# Design review: a nanobody against a YCII-related domain-containing protein

Target sequence, possibly a single domain of the protein: MQFLILGKDGKDEKAAERRLAVREQHLKLGDEMEESGERWYGCVMLDEDGKMVGSMAVMDFPSVRELNTWLEKEPYVVGKVWETVEVFKCNVKRPWKFNRPQSFFEEREKFLKK

Starting nanobody (VHH): QVQLQESGGGLVQPGGSLRLSCAASGFTFSDSLMSWVRQAPGKGLEVVSDISSDGDNIYYADSVRGRFTISRDNAKNTLYLQMNSLKPEDTAVYYCAKRRFGIGKPSGYYRGPGTQVTVSS

Predicted starting complex, target first:
Amino acid sequence: MQFLILGKDGKDEKAAERRLAVREQHLKLGDEMEESGERWYGCVMLDEDGKMVGSMAVMDFPSVRELNTWLEKEPYVVGKVWETVEVFKCNVKRPWKFNRPQSFFEEREKFLKK
Amino acid sequence: QVQLQESGGGLVQPGGSLRLSCAASGFTFSDSLMSWVRQAPGKGLEVVSDISSDGDNIYYADSVRGRFTISRDNAKNTLYLQMNSLKPEDTAVYYCAKRRFGIGKPSGYYRGPGTQVTVSS
Repeated sequence: MQFLILGKDGKDEKAAERRLAVREQHLKLGDEMEESGERWYGCVMLDEDGKMVGSMAVMDFPSVRELNTWLEKEPYVVGKVWETVEVFKCNVKRPWKFNRPQSFFEEREKFLKK
Repeated sequence: QVQLQESGGGLVQPGGSLRLSCAASGFTFSDSLMSWVRQAPGKGLEVVSDISSDGDNIYYADSVRGRFTISRDNAKNTLYLQMNSLKPEDTAVYYCAKRRFGIGKPSGYYRGPGTQVTVSS
């Protein structure tokens, strides 16, 4: 299942400090999940002055349960960088443009047979 | 099914202390970010404090920082809030909460029935 995640940063004076405090952990987890095939795409959302105000991610999980397991451990959720999170089920166009290892497809097949 | 049950509220004088507890079941508590939220009379919900699954990341609202301490015992599936130096402004219903990530809606909370804390002379 493919999901669009919108994380909106807090608007308080310390919001940028919270993002910086956990950014390395966030990027590390994102890189690991891209390598294993769950994370397809992402960007930082900016305001009109170029200030970071949130994040977008396109993720692929077997179900909402695995999505929620990820969100419970996501450094930007845990570190209160994203004040709110919205999740949409989506159909990503041209999914063949996203490289995923053979192990991703094998694990997904095992999961669906359970 | 997420089940949360708060206890330990009551009436206390300004400057007093209370310790809230929350028994959790129906989910893997040790993997979950947990929260205390409160609702004062006539006001919306305020997040008082958050604690990460391993206890290493903690958030406090500015209104309670230095007076309240969140903790958890993963072996007992229990969340705690130690409230010291209580003020009349802390009067609220306090809820144990778990983040809920709903499809097509902003994130919210599963919460228990709450426990009343009243700080008055």

The site combined a helical patch of the target (Leu71, Glu72, Val77 and Val78), the adjoining loop residue Lys80, and a strand running through Val85 and Val87. The binder's CDR1 and CDR2 loops met the patch and Lys80. Its CDR3 followed the strand and also reached the patch, where binder Lys98 formed a salt bridge with target Glu72. Numbering is sequential along each chain and follows no antibody scheme.

All structures and outcomes here were computed, and no binding measurement supports them. Each mutant was compared with its parent, the best design up to that point.

## 1. p.Gly104Trp and p.Pro106Trp

In the binder's CDR3, Gly104 shared a backbone hydrogen bond with target Val87, and Pro106 rested against target Glu86. With tryptophan at both positions, the mutant ranked far worse. It had no reliable docking arrangement. The bulky rings may have kept the loop off the strand, though their separate effects were unresolved.

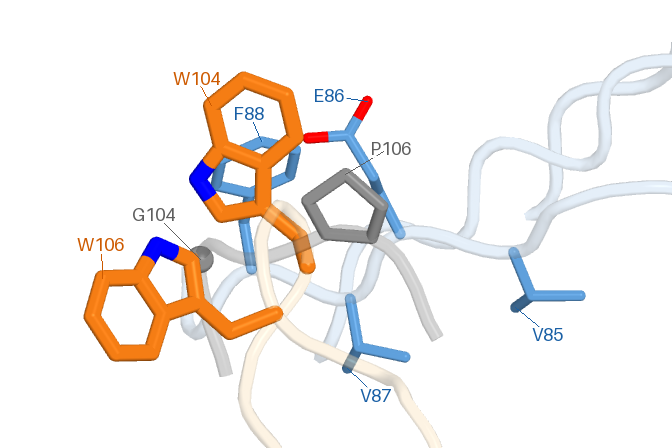
The p.Gly104Trp and p.Pro106Trp mutant laid onto the parent's pose, with old side chains gray, new ones orange and target Val85 to Phe88 blue. In every panel, a dashed line is a polar contact in that particular model; the text counts only contacts that most of the models share.

## 2. p.Leu33Glu and p.Phe101Leu

Binder Leu33, in CDR1, touched target Val77 and Val78 and hydrogen-bonded through its backbone to target Glu72. Binder Phe101, in CDR3, lay against target Leu71 and Val85. Predicted affinity decreased when both were replaced, and the binding mode became uncertain. Either the new charge or the smaller side chain could have disrupted hydrophobic packing.

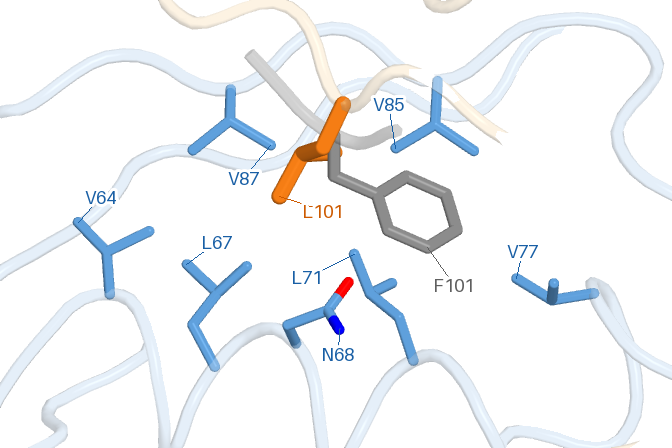
The p.Phe101Leu replacement with target Asn68, Leu71, Val77 and Val85.

## 3. p.Gly104Phe

Phenylalanine replaced binder Gly104, the backbone partner of target Val87. The mutant was far inferior by the score and could not be placed with confidence. Glycine's small size or backbone freedom probably helped CDR3 fit along the strand.

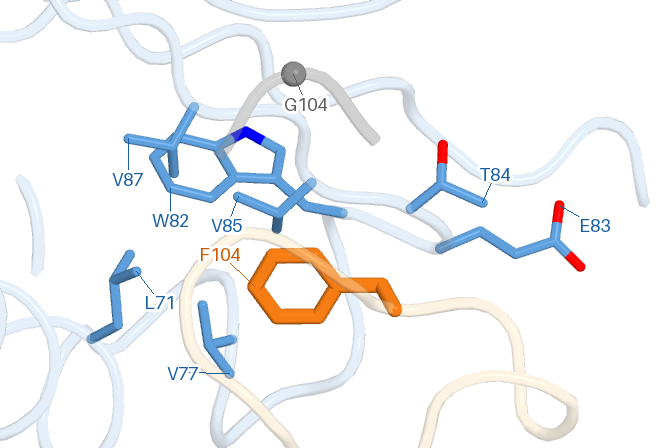
The p.Gly104Phe mutant laid onto the parent's pose, with target Trp82 to Val85 and Val87.

## 4. p.Leu33Glu

This time glutamate alone replaced binder Leu33, which sat against target Val77 and Val78. The modelled interaction got weaker, and no dependable complex emerged. A carboxylate would plausibly be ill suited here, losing water beside the target's valines while facing its acidic Glu72.

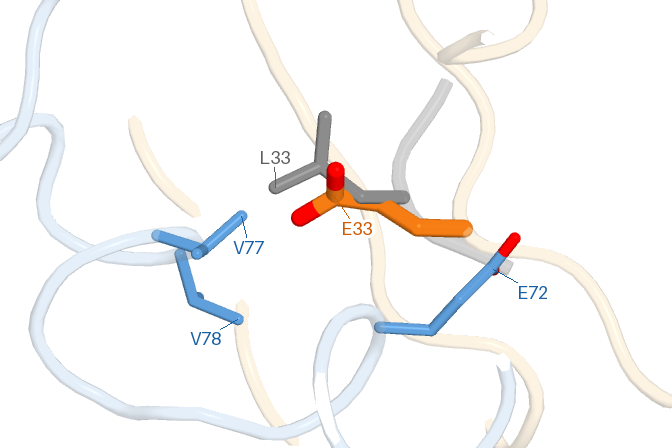
The p.Leu33Glu replacement with target Glu72, Val77 and Val78.

## 5. p.Ser107Trp

Binder Ser107, in CDR3, touched target Val85 and hydrogen-bonded with its backbone. The tryptophan mutant ranked worse than the parent. Its position on the target was unresolved, perhaps because an indole could not fit where serine had approached the strand so closely.

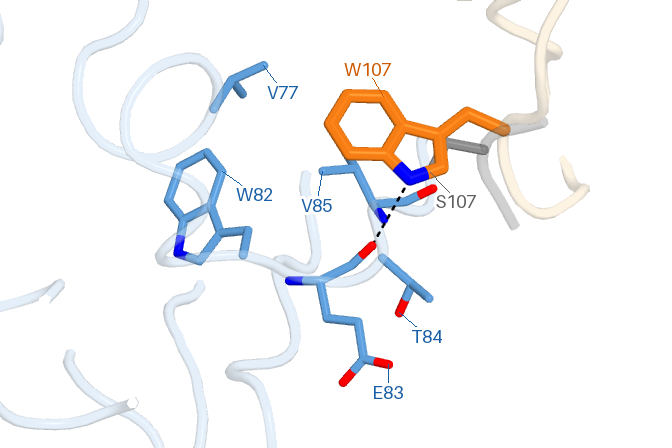
The p.Ser107Trp replacement with target Val77 and Trp82 to Val85.

## 6. p.Ser53Pro and p.Pro106Asp

Binder Ser53, in CDR2, had no consistent target contact, while binder Pro106 leaned on target Glu86. Together the replacements greatly increased predicted affinity, and this mutant became the parent.

Binder Pro53 now nestled against target Glu72 and Lys73. Binder Asp106 touched target Thr84 and Val85, taking over from binder Ser107 in hydrogen bonding to that valine's backbone. Binder Leu33, Asp50 and Tyr59 gained packing with target Glu72, Val78 and Gly79, respectively, while binder Ile103 left target Val87. Proline may have stiffened CDR2, and aspartate supplied a backbone NH that proline lacks, but neither replacement was tested alone.

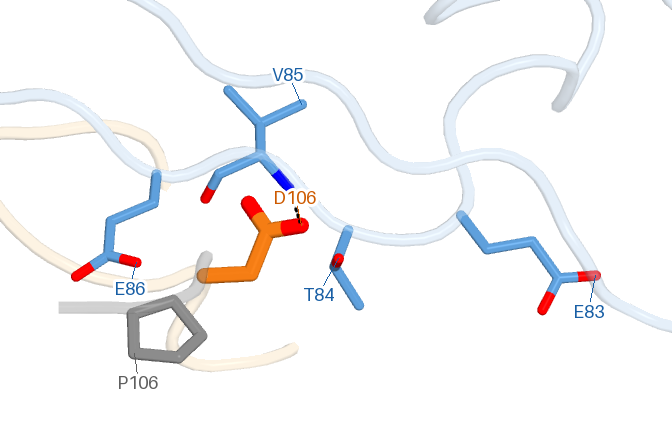
The p.Pro106Asp replacement with target Glu83 to Glu86.

## 7. p.Asn57Tyr

Binder Asn57, in CDR2, lay against target Val78. With tyrosine there, the modelled interaction got much weaker. The ring kept that contact and reached target Gln25, but binder Phe101 lost packing with target Asn68 and Glu72, as did binder Lys105 with target Glu86. The larger residue may have shifted the nanobody at CDR3's expense.

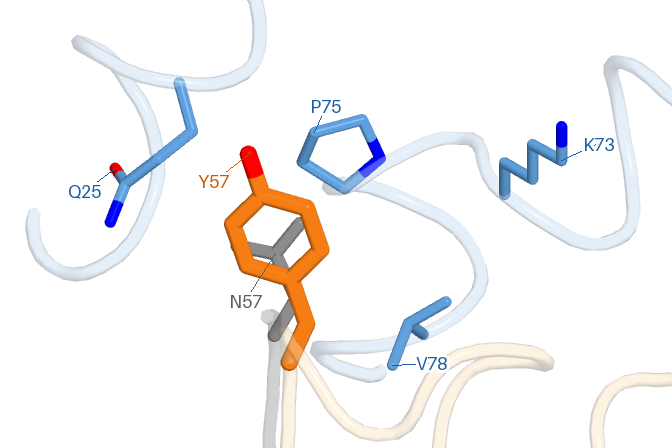
The p.Asn57Tyr replacement with target Gln25, Lys73, Pro75 and Val78.

## 8. p.Gly104Arg

Arginine took the place of binder Gly104, whose backbone paired with target Val87. The result was inferior by the score. That pairing survived, and the arginine touched target Phe88, but binder Asp106 lost its backbone-to-backbone bond with target Val85. Binder Phe101 and Lys105 also lost packing, suggesting that the loop had moved to accommodate the side chain.

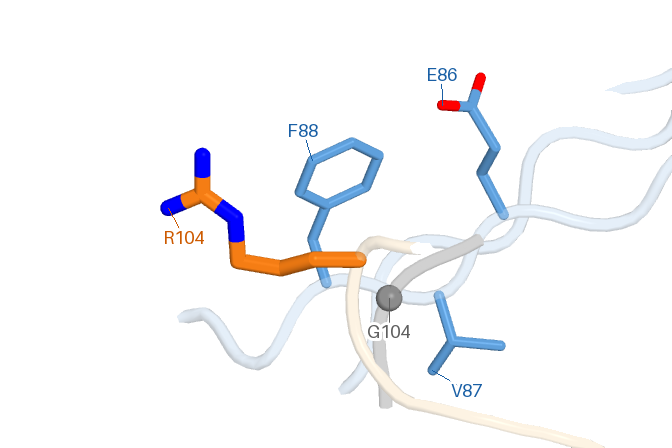
The p.Gly104Arg replacement with target Glu86, Val87 and Phe88.

## 9. p.Pro53Asn

Binder Pro53, seated against target Glu72 and Lys73, became asparagine. Predicted affinity decreased sharply. The new residue only grazed target Lys73, so a flexible polar amide seemed a poor substitute for the ring's packing and rigidity.

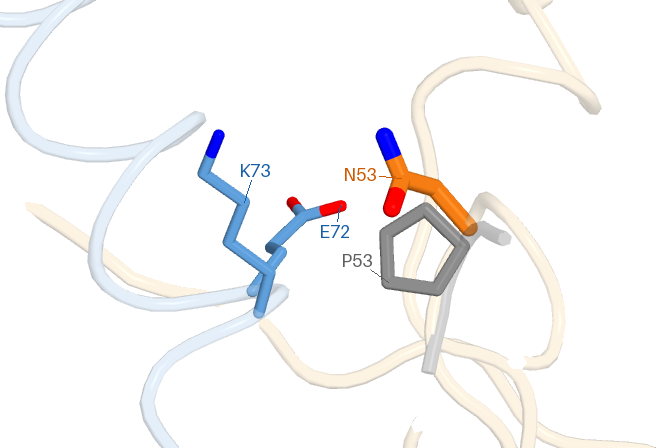
The p.Pro53Asn replacement with target Glu72 and Lys73.

## 10. p.Gly104Asn

Asparagine was tried at binder Gly104, opposite the backbone of target Val87. This mutant ranked worse. The bond to that valine held, but backbone pairing with target Val85 passed from binder Asp106 back to Ser107, and the aspartate lay near the like-charged target Glu86. Binder Phe101 and Lys105 again lost packing. Even a modest side chain appeared to disturb the loop's alignment.

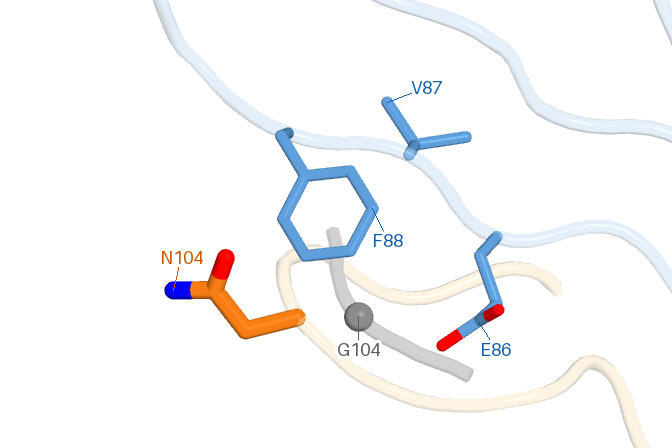
The p.Gly104Asn replacement with target Glu86, Val87 and Phe88.

## 11. p.Arg99Glu

Binder Arg99, in CDR3, only brushed target Glu72, Val77 and Trp82 to Val85. Reversing its charge made the modelled interaction far weaker and left no trustworthy pose. Repulsion from target Glu72 and Glu83 was a plausible cause, since charges act without tight packing.

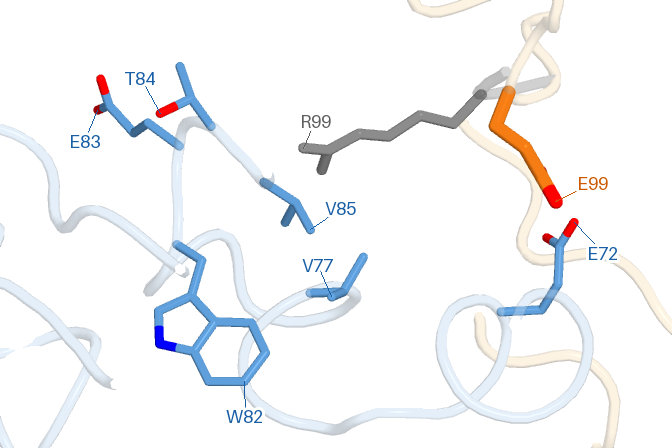
The p.Arg99Glu mutant laid onto the parent's pose, with target Glu72, Val77 and Trp82 to Val85.

## 12. p.Asn57Val

Valine replaced binder Asn57 beside target Val78. The mutant was superior by the score and was carried forward as the parent. Binder Val57 contacted target Gln25 and Pro75 as well as Val78. A compact, branched side chain probably suited this largely nonpolar spot without the crowding suspected for tyrosine.

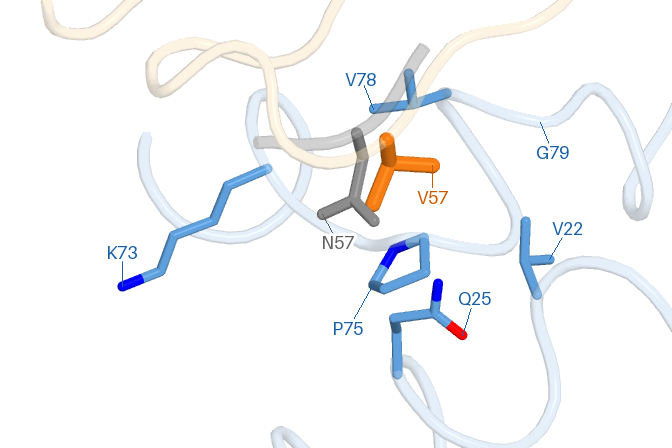
The p.Asn57Val replacement with target Val22, Gln25, Pro75 and Val78.

## 13. p.Phe101Arg

In this parent, binder Phe101 lay among target Asn68, Leu71, Glu72 and Val77, with its backbone hydrogen-bonded to the asparagine. Arginine brought a large decrease in predicted affinity. The complex was no longer well defined, consistent with a charged, flexible chain failing to cover the hydrophobic surface under the ring.

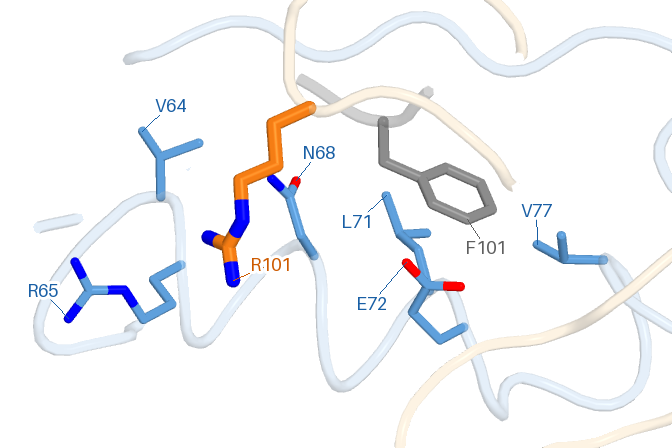
The p.Phe101Arg mutant laid onto the parent's pose, with target Asn68, Leu71, Glu72 and Val77.

## 14. p.Pro53Glu

Glutamate replaced binder Pro53, which touched target Glu72 and Lys73. The mutant ranked far worse and yielded no convincing placement. Losing the ring and bringing an acid near target Glu72 probably outweighed any attraction to the neighboring lysine.

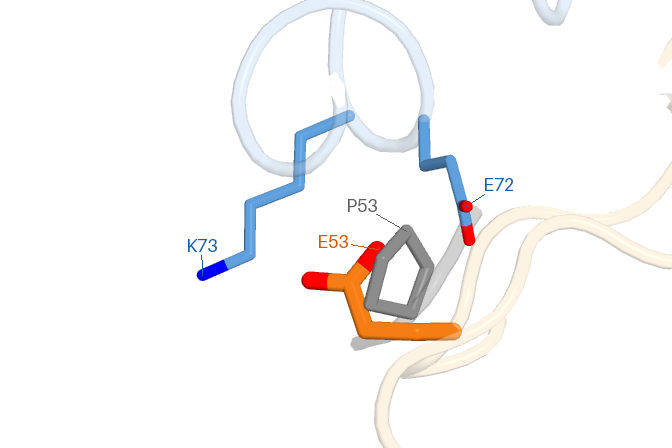
The p.Pro53Glu replacement with target Glu72 and Lys73.

## 15. p.Ser52Arg

Binder Ser52, in CDR2, sat directly against target Val78. By the score, the arginine mutant was far inferior. Its binding geometry was uncertain, and a likely explanation was too little room for a long, charged side chain against the valine.

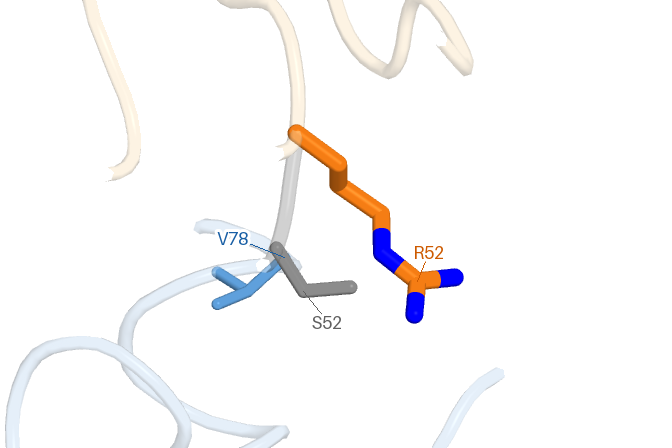
The p.Ser52Arg replacement with target Val78.

## 16. p.Asp50Asn

Binder Asp50, in CDR2, touched target Val78 but no longer showed its original salt bridge with target Lys80. Predicted affinity increased with asparagine, making this mutant the parent. Binder Asn50 kept the packing and added a hydrogen bond to the backbone of target Val78. Unlike a carboxylate, an amide can donate to a backbone carbonyl, which may explain the gain. In the framework, binder Asp62 traded its salt bridge with target Lys14 for simple contact.

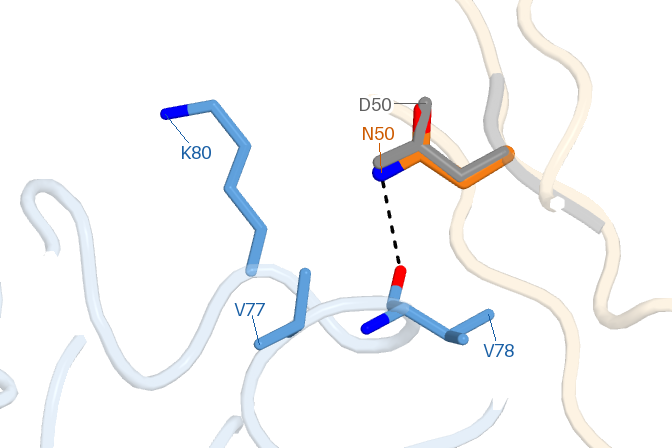
The p.Asp50Asn replacement with target Val77, Val78 and Lys80.

## 17. p.Val57Thr and p.Arg99Lys

Binder Val57 contacted target Gln25, Pro75 and Val78, while binder Arg99 skimmed target Glu72, Val77, Glu83 and Val85. The double mutant ranked about level with the parent, which was retained. Threonine still met target Pro75 and Val78, and lysine lightly touched target Glu72. Preserving branched shape and positive charge may have sufficed, although opposing effects could have cancelled.

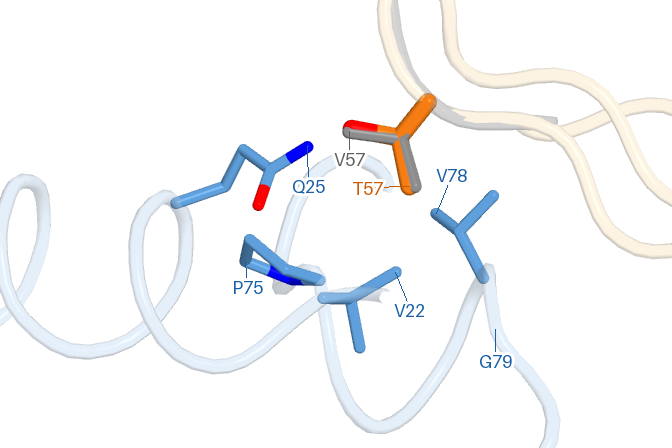
The p.Val57Thr replacement with target Gln25, Pro75 and Val78.

## 18. p.Tyr59Phe

Binder Tyr59, in CDR2, rested on target Arg18, Gly79 and Lys80. Removing its hydroxyl left predicted affinity essentially unchanged, and the parent stayed. Phenylalanine met the same residues, suggesting that the ring provided the useful contact.

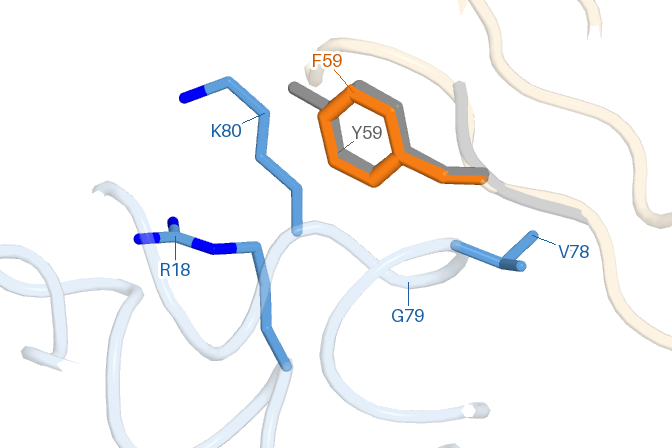
The p.Tyr59Phe replacement with target Arg18, Val78, Gly79 and Lys80.

## 19. p.Ile51Leu and p.Gly102Gln

Binder Ile51, in CDR2, made marginal contact with target Val78, as did binder Gly102, in CDR3, with target Val64, Asn68 and Val87. The modelled interaction got weaker with both replaced. Leucine and glutamine only grazed target Val78 and Val87, respectively. Binder Ile103 moved from target Lys89 to Val87, binder Ser107 paired again with target Val85, and binder Phe101 and Lys105 lost packing. This suggested a displaced CDR3, but either replacement could have been responsible.

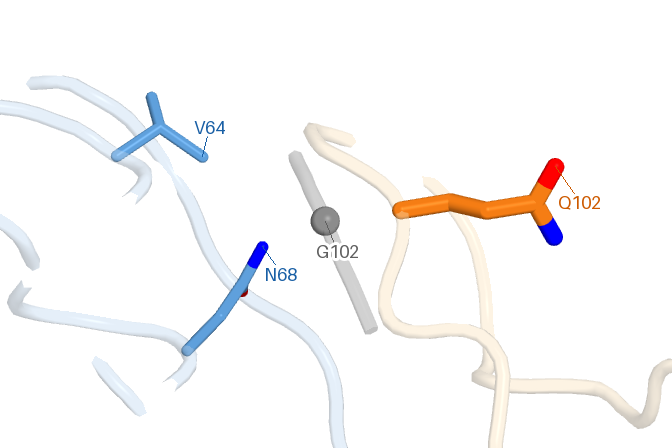
The p.Gly102Gln replacement with target Val64 and Asn68.

## The resulting design

Mutant 16 was the best overall, carrying p.Asp50Asn, p.Ser53Pro, p.Asn57Val and p.Pro106Asp. It ranked far better than the starting nanobody, and its interface was predicted with confidence.

Final sequence: QVQLQESGGGLVQPGGSLRLSCAASGFTFSDSLMSWVRQAPGKGLEVVSNISPDGDVIYYADSVRGRFTISRDNAKNTLYLQMNSLKPEDTAVYYCAKRRFGIGKDSGYYRGPGTQVTVSS

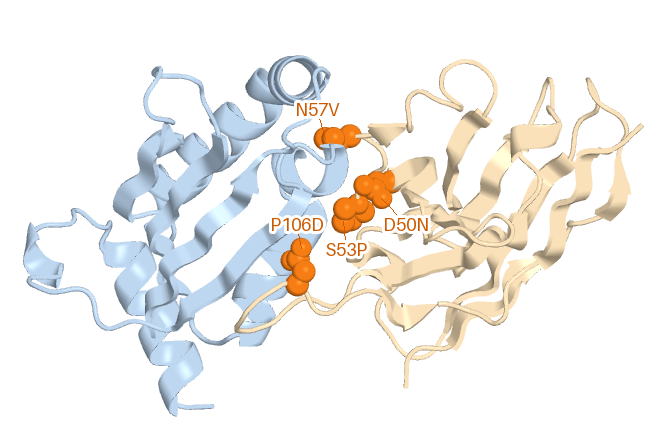
The whole final complex, with the target pale blue, the binder pale orange and side chains that differ from the start as orange spheres.

## What this target wants from a binder

On the target's helical patch, the predictions favored close, largely nonpolar packing from binder Leu33, Pro53 and Phe101, and the best design retained the salt bridge from binder Lys98 to target Glu72. Around target Val78, they favored a neutral hydrogen-bond donor at binder position 50, a small residue at 52 and a compact, branched one at 57. Tyrosine and phenylalanine served about equally at binder position 59.

Along the target's strand, the favored arrangement paired the backbones of binder Gly104 and Asp106 with target Val87 and Val85, although the aspartate's own contribution was never isolated. Glycine outranked every alternative tried at binder position 104, and a positive charge appeared preferable at 99.

The predictions argued against acids at binder positions 33, 53 and 99, asparagine at 53, arginine at 52 or 101, and bulky aromatics at 57, 104 or 107. They also disfavored new local contacts that came at the cost of CDR3's existing fit.